Biochemist: Which surface of the target does this minibinder cover? The target is a serine hydrolase family protein from Pseudomonadota.

Its sequence is: MDYPVFVVPGIGNSGPLHWQSMWQAAHSDWRRLEVEDWDQVVCDDWVSAIERQVAEIGEETVIVAHSLGCLAVVHWAVRHATRIRGALLVAVPDPAAPAFPAVAASGFIPLPSERLPFQTIVVSSTNDPYGSADFARARAAAWGGGLIEVGARGHLNGDSGLGDWPEGLKLIETFD

The 63-residue starting binder is: MTRYVFPLPNGEEFVLELDDDDDDDDDEKIDAADRRLAELYAEHGEKPSKNTKAIIAYLRAIR

Structural biologist: It covers the target strand running from G146 to E149, the neighboring strand around T120, and the flanking helices bearing R137 and T174. The binder's first strand pairs with target L147 and E149 through backbone hydrogen bonds, while its second helix lies alongside. All the structures and outcomes we discuss are computed, and none reflects a measured affinity.

Biochemist: The first round is V15E, in the binder's second strand. How does it fare?

Structural biologist: The calculation favors it. Valine has no lasting contact with the target, whereas glutamate rests against target R137 and forms a salt bridge with it. Binder V5 also comes to touch that arginine. Pairing opposite charges probably explains the gain, and E15 enters the working design.

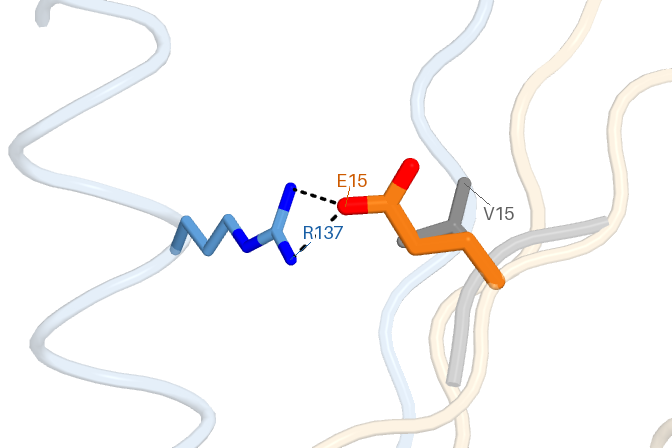
V15E is shown beside target R137, with the old side chain in gray, the new one in orange and the target in blue. Only one of the repeated predictions is pictured each time, with dashes for its possible hydrogen bonds; the text counts only contacts that most of the models share.

Biochemist: What about P7T, in the first strand?

Structural biologist: The result is essentially unchanged, so proline stays. Proline sits against target G145, and threonine only grazes A141 and G145. Elsewhere, binder N51 gains contact with target G145 while binder I62 leaves target K170. A small polar side chain seems to add little here.

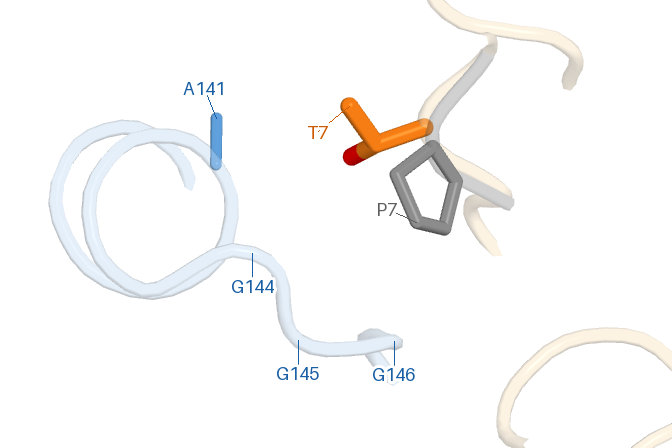
P7T is shown with target A141, G144, G145 and G146.

Biochemist: And E15G, back in the second strand?

Structural biologist: That is strongly disfavored. Glycine gives up both the salt bridge and the packing against target R137, and binder V5 loses touch with the arginine too. Glycine also tends to destabilize strands, which may add to the cost. The working design keeps E15.

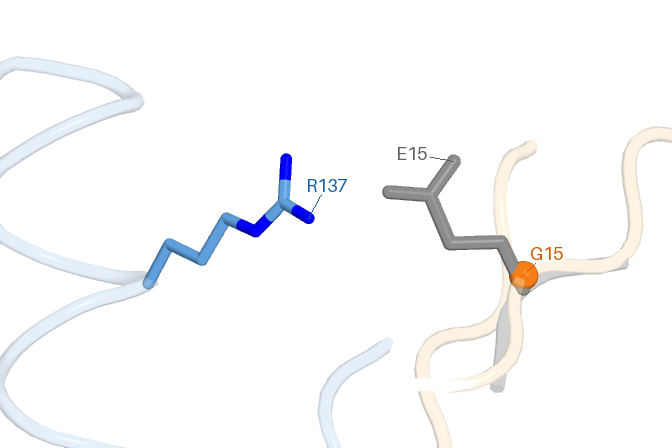
E15G is shown with target R137.

Biochemist: How does P7F compare with the working design?

Structural biologist: It is favored by the calculation and carried forward. Where proline meets only target G145, phenylalanine reaches R137, A140, A141 and L147. The ring appears to cover a largely nonpolar patch between the target's helix and strand. Binder N51 also picks up target G145, although binder Y58 loses target I148.

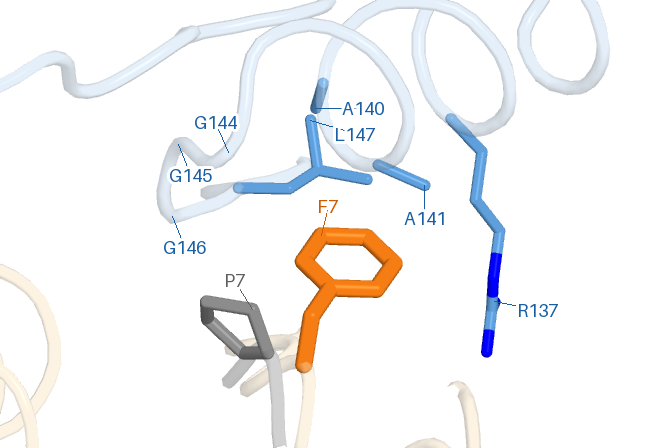
P7F is shown with target residues including R137, A140, A141 and L147.

Biochemist: What does the loop substitution N10D do?

Structural biologist: It makes no appreciable difference and is not kept. Neither asparagine nor aspartate consistently reaches the target, so the added charge has no evident partner.

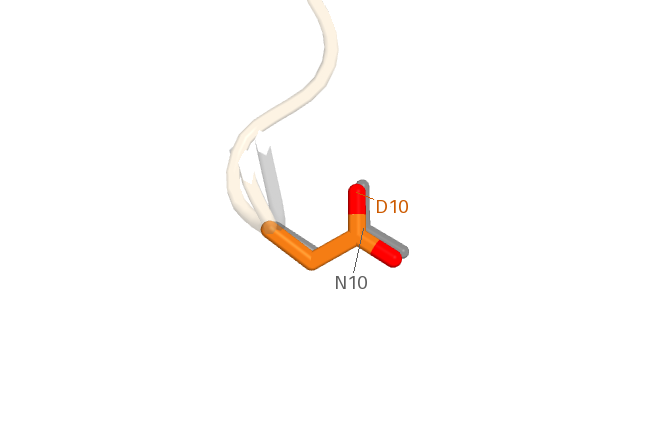
N10D is shown, with no target residue near enough to draw.

Biochemist: And F14Y, in the second strand?

Structural biologist: The calculation is indifferent, and F14 stays. Neither ring engages the target, even though the binder residues on either side do. A contact appears between binder T2 and target V150, without a clear benefit.

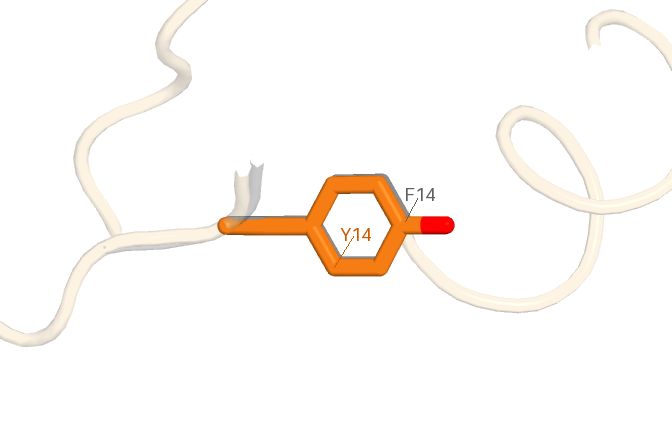
F14Y is shown, with no target residue within drawing range.

Biochemist: How does R3Y fare, near the start of the first strand?

Structural biologist: It is disfavored, and arginine is retained. Binder R3 lies against target E149 and forms both a salt bridge and a backbone hydrogen bond with it. Tyrosine keeps only the backbone bond. Meanwhile target R137 gains packing from binder E13 and loses it from binder V5. The substitution removes a positive charge close to R137, but that relief apparently doesn't make up for the lost side-chain contacts with E149.

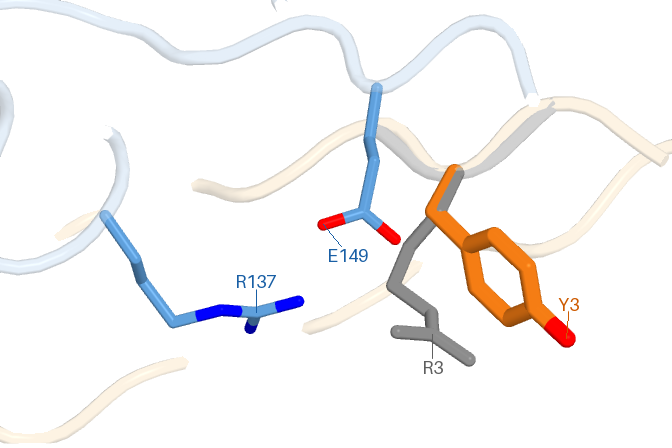
R3Y is shown with target R137 and E149.

Biochemist: The next round is D21E, in a loop.

Structural biologist: It comes out about level, so the working design is unchanged. The side chain grows by one carbon and keeps its charge, and neither version has a steady partner on the target.

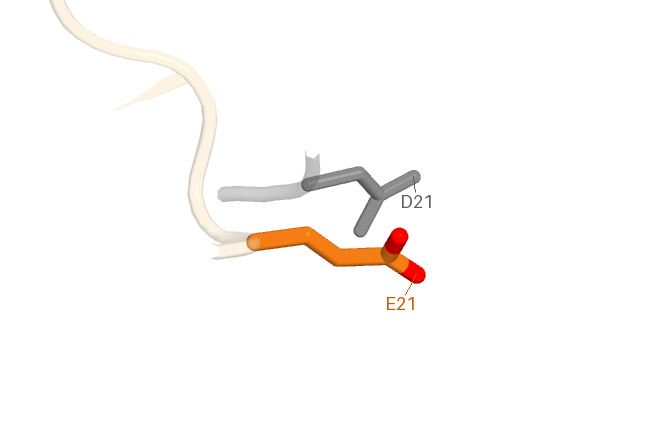
D21E is shown without target residues, as none lies close enough.

Biochemist: What about D21E+D22P+D23S+D27E, spanning that loop and the first helix?

Structural biologist: Together they are favored, and all four join the working design. None of these positions holds a contact with the target before or after. Binder T2 gains target V150, but that also happens with F14Y to no effect, so the contacts don't explain the result. Proline might stiffen the loop, or thinning the acidic run might ease repulsion within the binder. D21E alone is neutral, and no single substitution can take the credit.

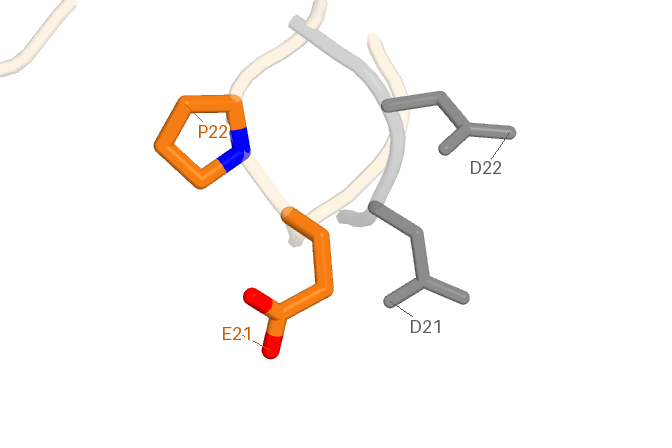
D21E and D22P are shown, with no target residue near enough to include.

Biochemist: Then comes E15I+E21D+E27D+N51Q, which extends to the second helix.

Structural biologist: The set is roughly a tie and is not adopted. Isoleucine at 15 loses the salt bridge and merely brushes target R137, while positions 21 and 27 stay off the interface. Binder N51 hydrogen-bonds to the backbone of target T120 and G144. Glutamine keeps only the G144 bond, still touches G145 and adds I121. Binder I55 also reaches target I121, but binder V5 leaves R137 and binder K50 loses its hydrogen bond to target Q119. The new packing may offset the losses, though the effects can't be separated. In this combination, at least, E15 is replaceable.

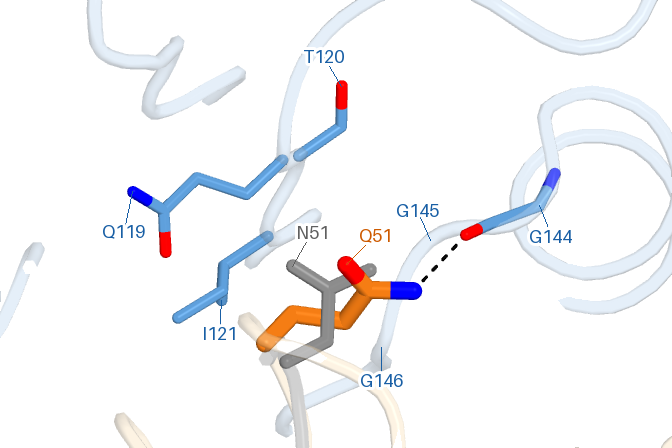
N51Q is shown with target Q119, T120, I121 and G144 through G146.

Biochemist: How does K50Y do, in the second helix?

Structural biologist: The calculation disfavors it, so lysine remains. Lysine lies against target Q119 and makes a backbone hydrogen bond to it. Tyrosine preserves both interactions and also touches target D176, so lost contacts are not the explanation. Perhaps a flexible, positive side chain suits the neighborhood of that aspartate better than a bulky ring.

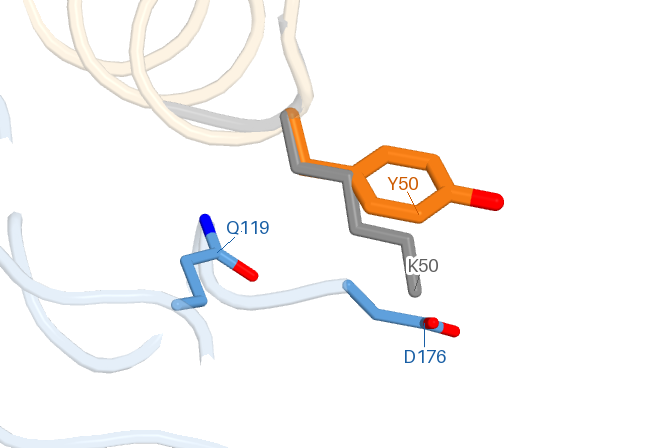
K50Y is shown with target Q119 and D176.

Biochemist: What happens with E13S+K50M+I55N+Y58W, across the second strand and second helix?

Structural biologist: It is disfavored by a wide margin and dropped. Serine at 13 loses the salt bridge to target R137, and methionine at 50 lets go of target Q119. Binder I55 rests on target G146 and I148, whereas the polar asparagine only skims G145 and G146. Tryptophan at 58 trades target E167, K170 and L171 for I121 and T174, and binder A54 loses its hydrogen bond and packing with T174. The helix seems to sit differently, but the blame can't be assigned to any one substitution.

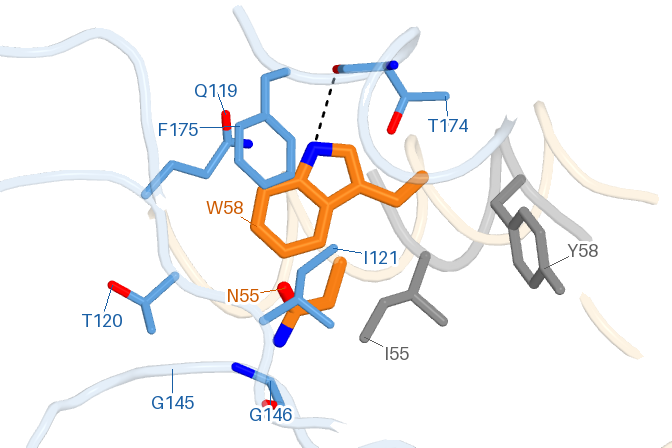
Y58W and I55N are shown with target residues including I121, G145, G146 and T174.

Biochemist: And Y4R, in the first strand?

Structural biologist: The calculation heavily disfavors it, and Y4 stays. Tyrosine lies on target I148. The new arginine instead takes on the role of binder R3, with a salt bridge and backbone bond to target E149 and a position near target R137. R3 loses its own backbone bond, and binder F6 now pairs with target L147. This suggests the strand slips by one residue, which would change which side chains face each part of the target.

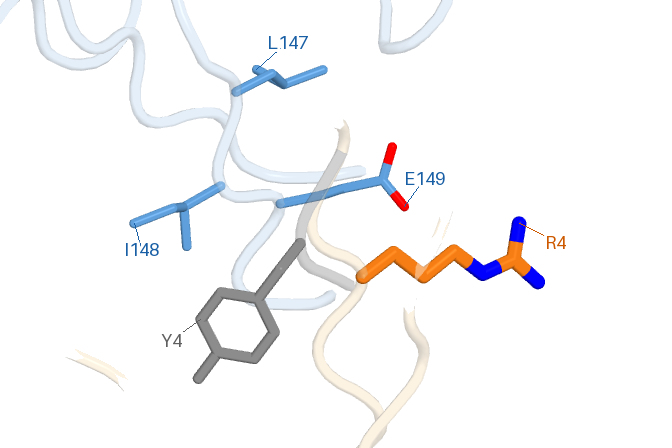
Y4R is shown with target L147, I148 and E149.

Biochemist: What does Y58M do, in the second helix?

Structural biologist: It leaves the result about where it is, so tyrosine is kept. Methionine still touches target K170 and L171 but not E167. Binder N51 and I55 gain target I121, I55 leaves target G146, and binder A61 reaches target K170. A flexible nonpolar chain can apparently stand in for the ring.

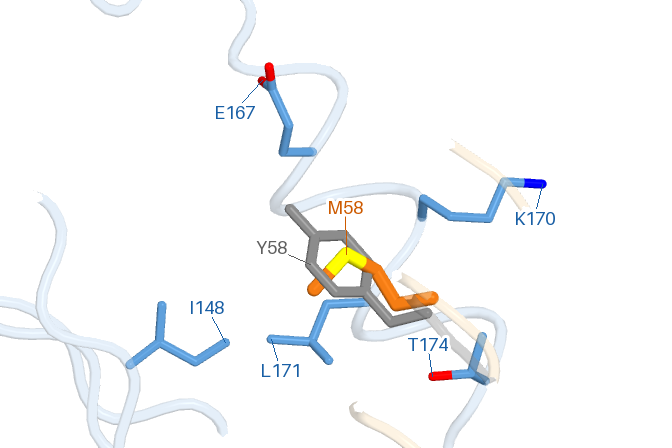
Y58M is shown with target I148, E167, K170, L171 and T174.

Biochemist: How about I55F, a turn earlier in that helix?

Structural biologist: This round is sharply disfavored, and the working design retains isoleucine. Phenylalanine keeps target G146 and I148 and adds I121 and L147, while binder Y58 gains target T174. However, binder K50 loses both interactions with target Q119, and binder N51 loses its bond to the backbone of target T120. The larger ring probably wedges that end of the helix away from the target.

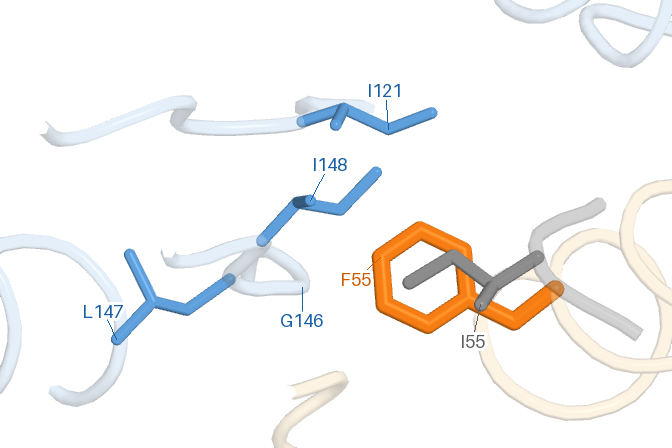
I55F is shown with target I121, G146, L147 and I148.

Biochemist: And F7Y, in the first strand?

Structural biologist: It is disfavored by the calculation, so F7 remains. Tyrosine still touches target A140 and A141, adds G145 and hydrogen-bonds to the backbone of R137. But it gives up phenylalanine's packing against R137 and L147, and binder V5 leaves R137 as well. Accommodating the hydroxyl may pull the ring off its nonpolar seat.

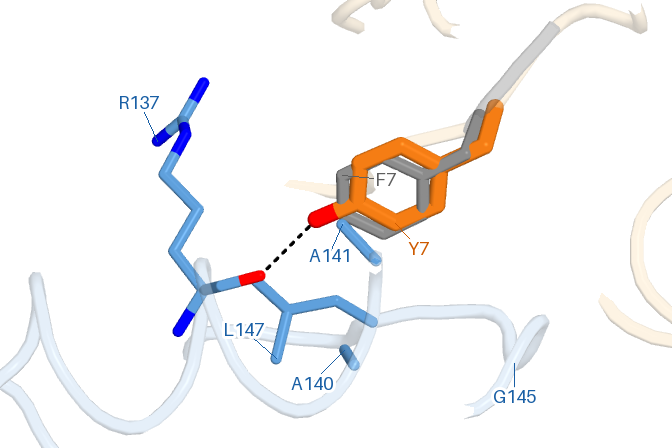
F7Y is shown with target R137, A140, A141, G145 and L147.

Biochemist: Which design comes out best overall?

Structural biologist: The one carrying P7F+V15E+D21E+D22P+D23S+D27E. It is strongly favored over the start, and its interface is predicted with confidence.

Its sequence is: MTRYVFFLPNGEEFELELDDEPSDDDEEKIDAADRRLAELYAEHGEKPSKNTKAIIAYLRAIR

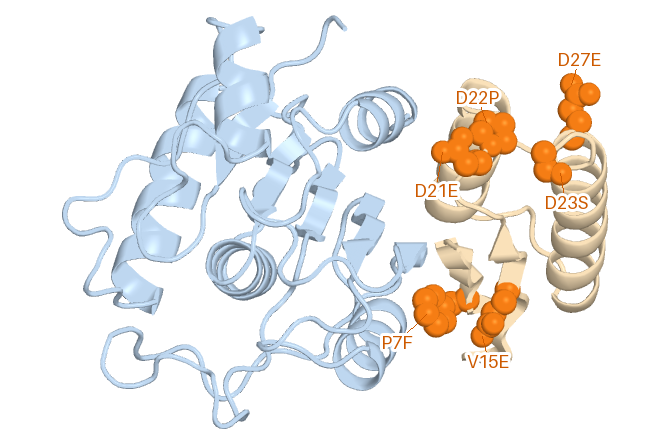
The whole final complex is shown with the target in pale blue, the binder in pale orange and the side chains that differ from the start as orange spheres.

Biochemist: So what does this target want from a binder?

Structural biologist: The predictions favor a first strand paired with target L147 and E149 through binder V5 and R3, with that arginine also bridging to E149 and binder Y4 lying on target I148. Phenylalanine is preferred at binder position 7, covering the patch around target A140, A141 and L147. Glutamates at binder positions 13 and 15 complement target R137, although isoleucine at 15 is tolerated in one combination.

On the second helix, the favored design has K50 beside target Q119, an amide at 51 bonding to the target backbone, and small A54 and A57 against target T174. Binder position 55 suits a medium-sized nonpolar side chain, and 58 accepts tyrosine or methionine against target K170 and L171. Changes away from the interface can also help, for reasons the contacts don't reveal.

The predictions argue against glycine at binder position 15, arginine at 4, phenylalanine at 55, and tyrosine at 3, 7 or 50. Extra contacts seem to be a poor trade when they shift the strand pairing or unseat the helix.